A cysteine set in a helix marks the binding site examined here, on the ribosomal processing cysteine protease Prp from Erysipelotrichaceae. The binder was a 118-residue nanobody, numbered sequentially along its chain rather than by an antibody scheme. All structures and binding outcomes were computed, not measured.

Target sequence: MIYVYLNQKDRQIGSVKITGHADSTTETLDLVCAEVSAVSVGILNAIDTLCEGSCLIQMESGFVSIEVQSNSDTLQIILKTLVIQLETIINTNKKYIKMIRREV

Starting design: QVKLEESGGGLVQAGGSLRLSCAASGRTFRIVITGWFRQTPGKERELVAAIYSLFGSTHYADSVKGRFTISRDNAKSTVYLQMNSLKPEDTAVYYCAALVYPRLREYWGPGTQVTVSS

This is the structural model for those sequences.
Amino acid sequence: MIYVYLNQKDRQIGSVKITGHADSTTETLDLVCAEVSAVSVGILNAIDTLCEGSCLIQMESGFVSIEVQSNSDTLQIILKTLVIQLETIINTNKKYIKMIRREV
Amino acid sequence: QVKLEESGGGLVQAGGSLRLSCAASGRTFRIVITGWFRQTPGKERELVAAIYSLFGSTHYADSVKGRFTISRDNAKSTVYLQMNSLKPEDTAVYYCAALVYPRLREYWGPGTQVTVSS
């Protein structure tokens, strides 16, 4: 199971955290893990390229965390794009991935 | 900066096995994908197998599916390629490569020769 933790305030994203257990024998979960990995890597690169230094980023096996340090309109577009991509994956894979939203 | 070093290459009989190791040093926590590539003289490098750092998702070339297994040991910052049921057509220089955050820079090892004899 993959969990996406989204913290927001007034429609501004404060953090996105993605966690899960990766090593599954289920082919569908392996595919969802690959999709989430590709989207996450692309967005990390976009943040670093377009909004360098704006986020505290932590990566470990089964975990990635993006915490906003210096907000901007450009950063919010990138983070909202990440959320939209993850929601697209969730819509056809609700058994394997969930989003948990928290409003301040 | 990331530095990669392959080991485990050599000469083996058809049907045999080898295990390649790719040891990474430097800022290894920034590696997002590690892959094995191979190249024969006169041909372009081809992807053999890859592994994502986040969840350990794997990808294999069709020509090696069921025979080769990519795996990792995060404590050692090492990625392995287990090659079973080797064929003469698997003879190549095998390269380890990593894509590294930020900007997905490519880092390559120097390569290791694998020779499979009939």
């Amino acid at each position: 199971m993959i969990y996406v933790y989204l913290n927001q305030k007034d429609r501004q994203i404060g953090s996105v955290k993605i966690t899960g257990h990766a090593d599954s024998t289920t082919e569908t979960l392996d595919l969802v893990c690959a999709e989430v990995s590709a989207v996450s890597v692309g967005i990390l690169n976009a943040i670093d390229t377009l909004c360098e230094g704006s986020c505290l980023i932590q990566m470990e096996s089964g975990f990635v965390s993006i915490e906003v340090q210096s907000n901007s309109d450009t950063l919010q577009i990138i983070l909202k794009t990440l959320v939209i991509q993850l929601e697209t994956i969730i819509n056809t894979n609700k058994k394997y991935i969930k989003m948990i939203r928290r409003e301040v | 900066q990331v530095k990669l070093e392959e080991s485990g290459g050599g000469l083996v009989q058809a049907g045999g096995s080898l295990r390649l190791s790719c040891a990474a040093s430097g800022r290894t926590f920034r590696i997002v994908i590690t892959g094995w590539f191979r190249q024969t003289p006169g041909k372009e490098r081809e992807l053999v197998a890859a592994i994502y750092s986040l969840f350990g998702s794997t990808h294999y070339a069709d020509s090696v599916k069921g025979r080769f297994t990519i795996s990792r040991d995060n404590a050692k910052s090492t990625v392995y390629l287990q090659m079973n049921s080797l064929k003469p057509e698997d003879t190549a220089v095998y390269y380890c490569a990593a894509l590294v955050y930020p900007r997905l820079r490519e880092y390559w090892g120097p390569g290791t020769q694998v020779t499979v004899s009939s």

The nanobody's CDR2 loop lay beside the target's C33, while CDR3 met the same helix farther along, between V41 and D48. Each variant was made from the best design so far and compared with it.

## Variant 1: F55I

The binder's F55, in CDR2, packed against target I2, G20, A22, C33, V36 and G62. Mutating it to isoleucine was predicted to impair binding. No reliable pose emerged, but with the loop in this arrangement, a shorter, branched side chain may have been unable to span the ring's contacts.

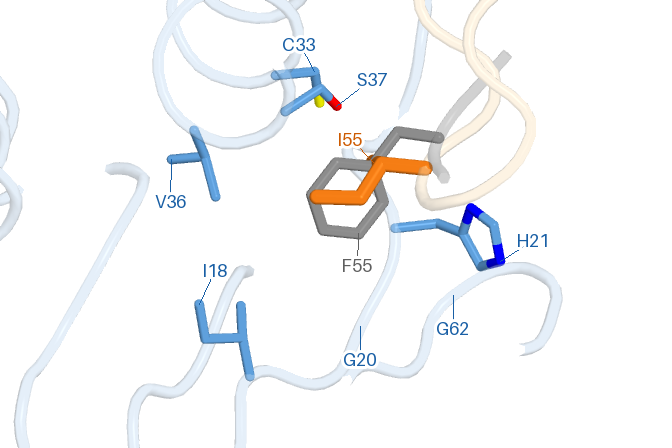
F55I near target C33, V36 and G62, with the old side chain gray, the new one orange and target residues blue. Throughout, dashed lines are the polar contacts of just the one model drawn; the discussion ignores those that don't recur across predictions.

## Variant 2: F29A

In CDR1, F29 only grazed target M59. Relative to the starting design, F29A left the predicted association about the same. Alanine also grazed M59, and despite some reshuffled CDR2 contacts, the ring appeared dispensable. The mutation was not kept.

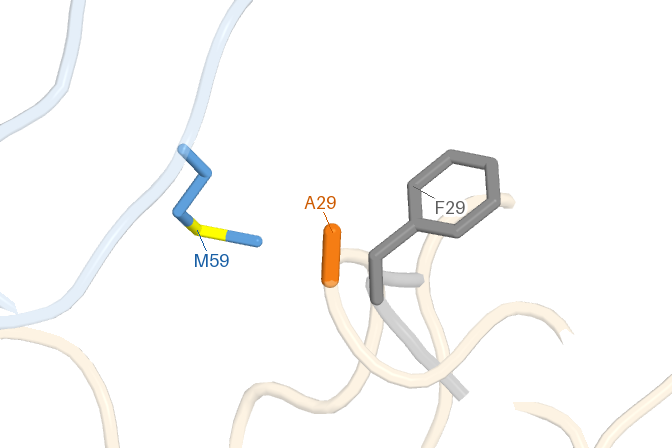
F29A beside target M59.

## Variant 3: S57I and R103Q

The binder's S57, in CDR2, packed on target A34 and hydrogen-bonded to its backbone, while R103 in CDR3 brushed target N45 and D48. With S57I and R103Q together, the complex was expected to be less stable. The pose was uncertain. Isoleucine may have crowded the helix, but neither mutation could be blamed individually.

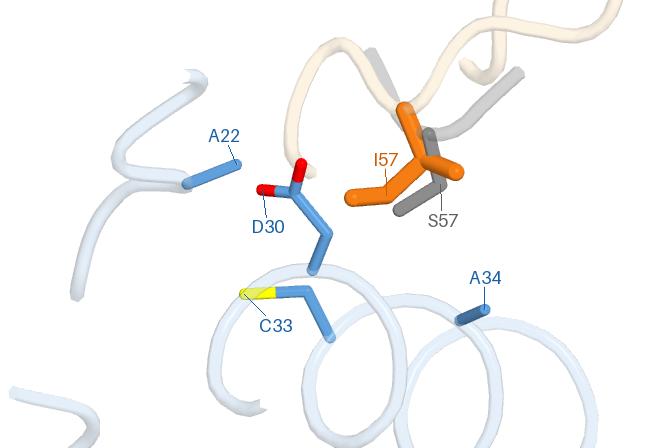
S57I near target D30, C33 and A34.

## Variant 4: P102K

P102, in CDR3, rested against target D48. P102K left the nanobody an equally good binder in the prediction. Lysine packed on D48 too, so placing a positive charge near that acid brought no evident benefit. Proline was retained.

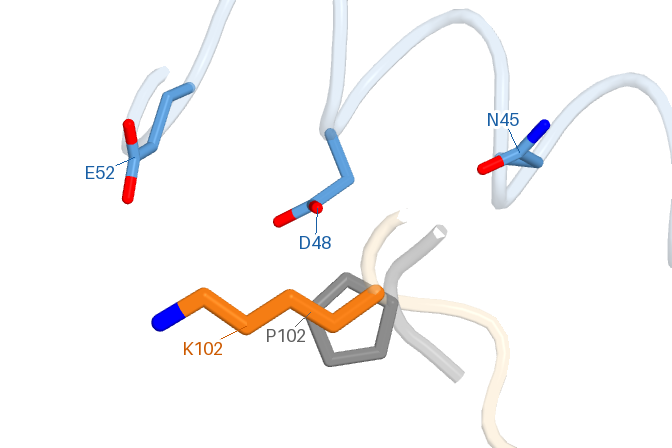
P102K near target N45, D48 and E52.

## Variant 5: F55K

This mutation put lysine in place of the ring that touched target C33, V36 and their neighbors. It was expected to impair binding severely. No dependable pose was found; burying a charge in these largely nonpolar surroundings would likely have been costly.

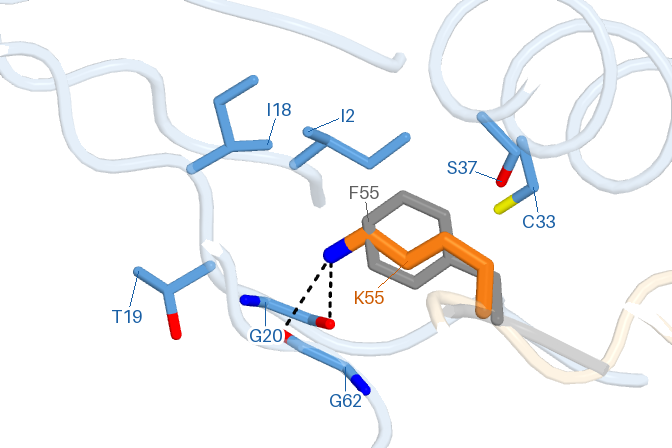
F55K near target I18, C33 and G62.

## Variant 6: Y101T

Y101, in CDR3, packed against target L44 and I57. Compared with the starting design, Y101T weakened the modelled association. The variant could not be placed with confidence, but threonine was plausibly too short and polar to cover those two hydrophobic side chains.

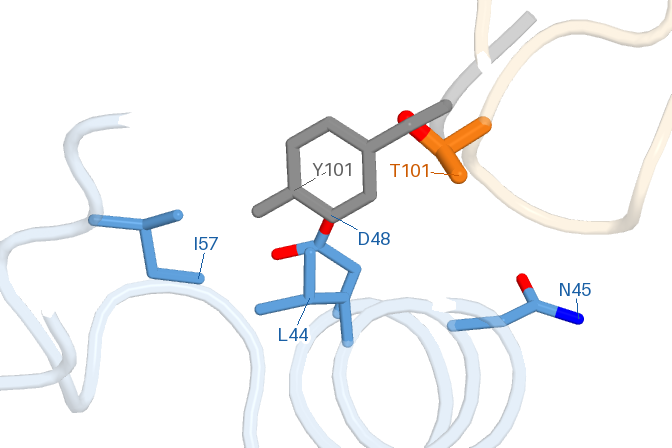
Y101T near target L44, D48 and I57.

## Variant 7: S57T and Y101K

These mutations replaced the serine bonded to target A34 and the tyrosine lying on target L44 and I57. With both, the complex was predicted to be much less stable. No reliable pose resulted. Extra bulk beside the helix or a charge on the hydrophobic patch could have been responsible, or both.

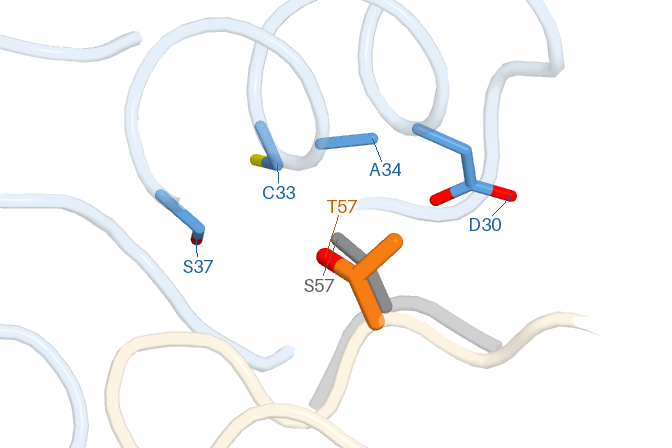
S57T near target C33, A34 and S37.

## Variant 8: F55G

F55G removed the whole side chain that reached from target I2 to C33 and V36. It left the nanobody a far weaker predicted binder. The pose was unresolved, although glycine would presumably have left a hydrophobic space empty and loosened the loop. The starting design remained the best so far.

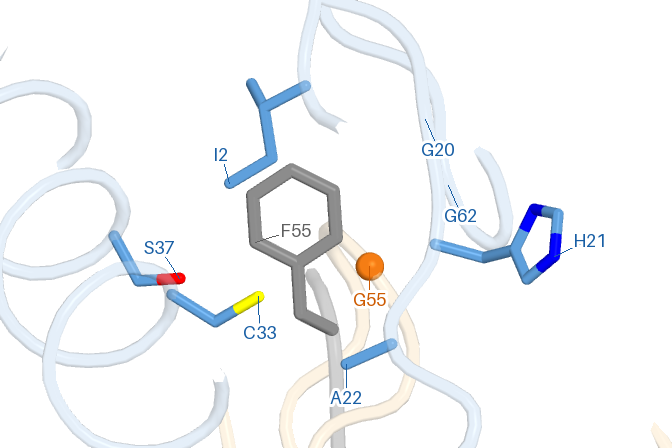
F55G near target G20, C33 and G62.

## Variant 9: Y52W

Y52, in CDR2, lay against S37 and A38 of the target helix. Mutation to tryptophan was predicted to improve binding. W52 kept both contacts and added V41, suggesting that the broader ring covered more of the helix. The binder's S57 also gained a hydrogen bond to the backbone of target D30, while F55 lost target A22 and Y101 lost target I57. Y52W was carried forward.

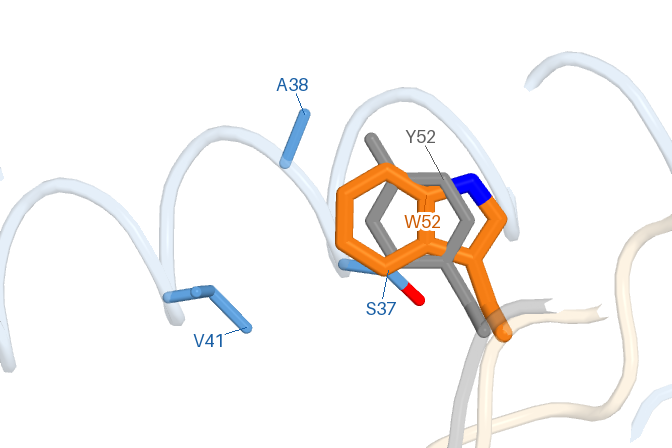
Y52W against target S37, A38 and V41.

## Variant 10: Y101F

Y101 now packed only on target L44, and Y101F removed its hydroxyl. Relative to the best design so far, the mutation strengthened the predicted association. F101 touched target L44, D48, I57 and M59. Without a polar tip, the ring could apparently settle more fully between helix and strand. Y101F was kept.

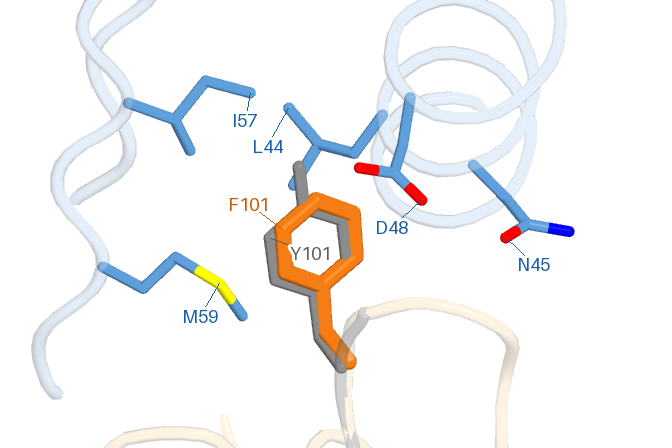
Y101F among target L44, D48, I57 and M59.

## Variant 11: L54F and S57G

L54, in CDR2, packed on target S37, G62, F63 and V64 and formed a backbone hydrogen bond with G62. The binder's S57 touched target C33 and A34 and hydrogen-bonded to the backbones of D30 and A34. With L54F and S57G, the complex was expected to be more stable.

F54 kept the G62 bond and packed on target M59, E60 and V64, whereas G57 only skimmed the helix. F55 shifted from target I2, G20 and C33 toward F63 and V64, and the backbone of G56 gained a hydrogen bond to target S37. The loop seemed to have reseated itself, offsetting the serine's lost bonds. The credit belonged to the pair, and both mutations were kept.

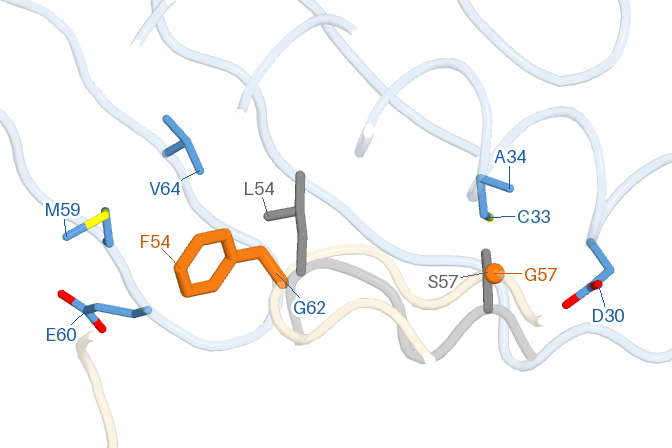
L54F and S57G with target D30, C33, A34, M59, E60, G62 and V64.

## Variant 12: G56F

G56, in CDR2, hydrogen-bonded to target S37 through its backbone. G56F left the nanobody a much weaker binder in the model. The new ring scarcely reached target S61, the S37 bond disappeared, and the binder's T58 lost its hydrogen bonds to target D30. The loop probably needed glycine's small size or backbone freedom here.

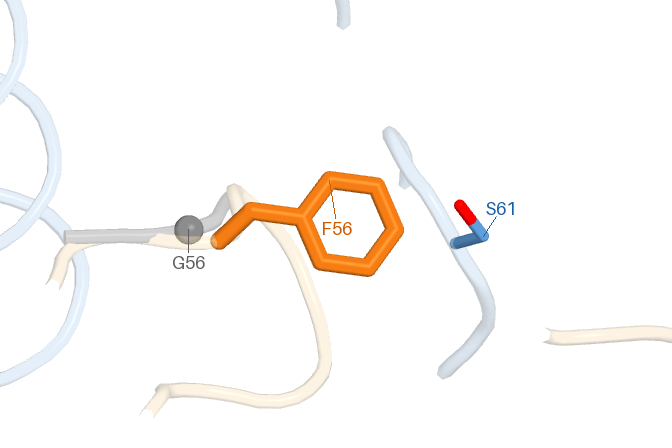
G56F beside target S61.

## Variant 13: W52Y

W52 by now covered target A34, S37, A38 and V41. Returning it to tyrosine impaired the computed binding. Tyrosine touched the same residues, so the contacts did not explain the difference, but the result agreed with the earlier predicted preference for tryptophan, which stayed.

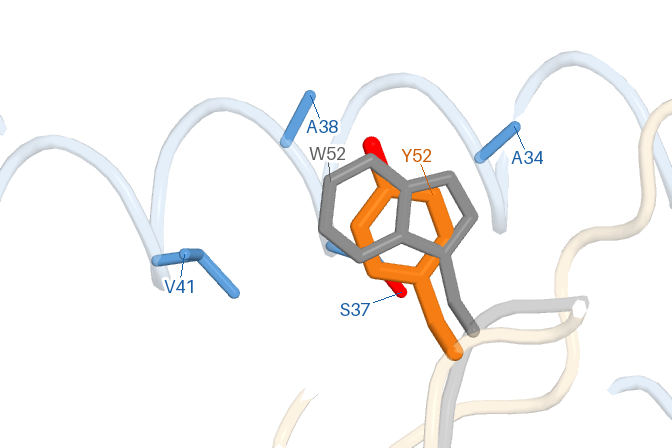
W52Y against target A34, S37, A38 and V41.

## Variant 14: F29V

F29 still made only glancing contact with target M59. Relative to the best design so far, F29V did not appreciably alter the computed association. Valine grazed M59 much as alanine had, as would be expected at the edge of an interface. It was not adopted.

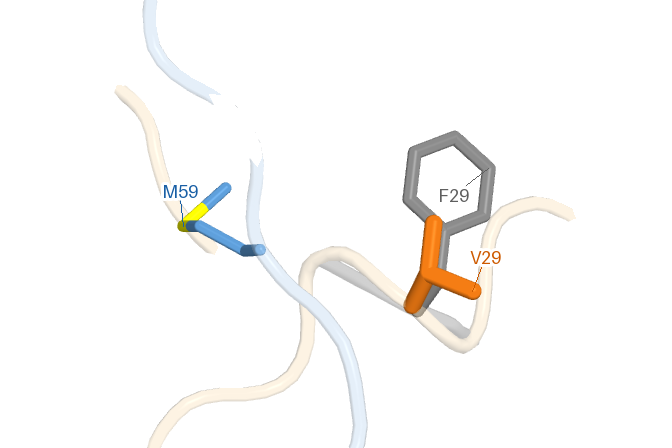
F29V beside target M59.

## Variant 15: F55L

F55 now packed on target I18, T19, V36, G62, F63 and V64. With leucine in its place, the complex was predicted to be more stable. L55 touched only I18, F63 and V64, so additional contacts were not the reason. The reseated loop may have suited a smaller hydrophobic side chain, unlike the starting loop, in which isoleucine had fared poorly. F55L was carried forward.

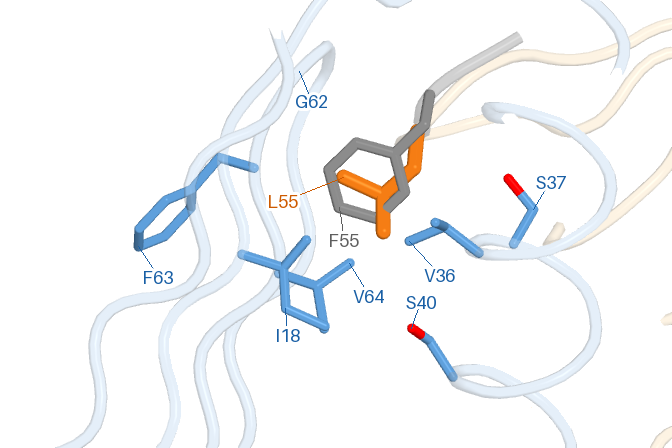
F55L near target I18, V36, F63 and V64.

## Variant 16: G57A

The binder's G57 lay lightly against target A22, D30, C33 and A34. G57A, which added a single methyl group, left the nanobody a far weaker predicted binder. Alanine packed on D30, C33 and A34, but L55 lost target I18 and F63, and F54 shifted. The methyl probably pushed the loop out of position, costing more than its own contacts gained.

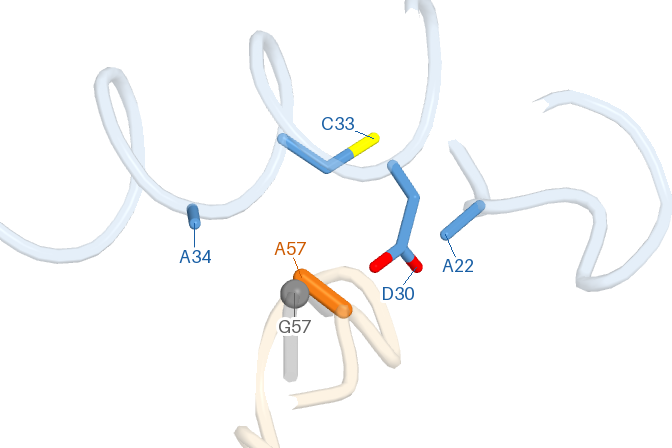
G57A near target A22, D30, C33 and A34.

## Variant 17: G57M

Methionine replaced the same glycine, which skirted the target surface around C33. The mutation was predicted to impair binding greatly. No trustworthy pose was obtained, consistent with a gap too narrow even for alanine. Glycine was retained.

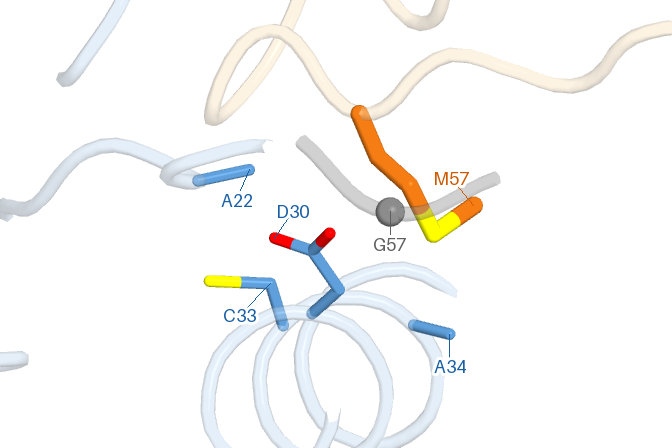
G57M near target A22, D30, C33 and A34.

## Variant 18: L55I

L55 packed on target I18, F63 and V64. Against the best design so far, L55I left the predicted association essentially unchanged. Isoleucine kept those contacts and added target T19, C33 and V36, without evident gain. Leucine stayed, but the contrast with the first variant suggested that isoleucine's fit depended on the rest of the design.

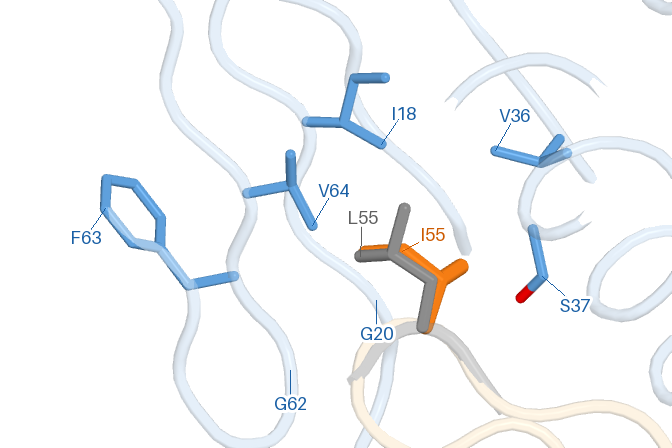
L55I near target I18, V36, F63 and V64.

## Variant 19: T58F and L104F

T58, in CDR2, hydrogen-bonded to target D30 through both backbone and side chain, while L104 in CDR3 packed on target V41 and N45. With phenylalanine at both positions, the complex was expected to be less stable. F58 merely packed on D30, and F104 added target L44 to its contacts. The lost hydrogen bonds were a plausible cause, although neither mutation was tested alone. Both were discarded.

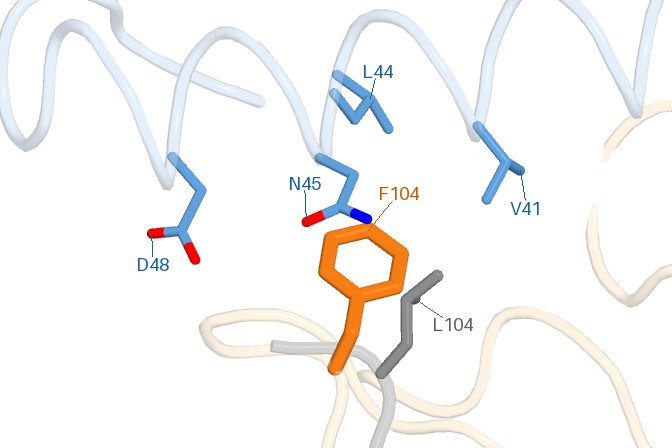
L104F near target V41, L44, N45 and D48.

## The resulting design

The best design overall was variant 15, carrying Y52W, L54F, F55L, S57G and Y101F. It was predicted to bind far better than the starting design, with a confidently modelled interface.

Final design: QVKLEESGGGLVQAGGSLRLSCAASGRTFRIVITGWFRQTPGKERELVAAIWSFLGGTHYADSVKGRFTISRDNAKSTVYLQMNSLKPEDTAVYYCAALVFPRLREYWGPGTQVTVSS

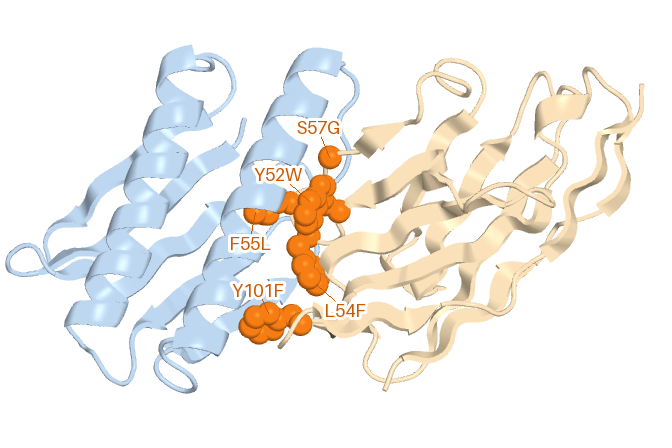
The final complex, with the target pale blue, the binder pale orange and side chains that differ from the start as orange spheres.

The predictions favored hydrophobic side chains at a few binder positions: tryptophan at 52 along the target helix from A34 to V41, and phenylalanine at 101 on target L44, I57 and M59. Phenylalanine at 54, beside target M59 and E60, was favored jointly with glycine at 57. In that setting, leucine or isoleucine served best at 55, against target I18, F63 and V64.

They also favored a compact CDR2, with glycines at 56 and 57 and hydrogen bonds from binder F54, G56 and T58 to target G62, S37 and D30, respectively. Binder positions 29 and 102 tolerated the substitutions tried. The changes to avoid, by these predictions, were added bulk at 56 or 57, lysine or glycine at 55, and a small polar residue at 101.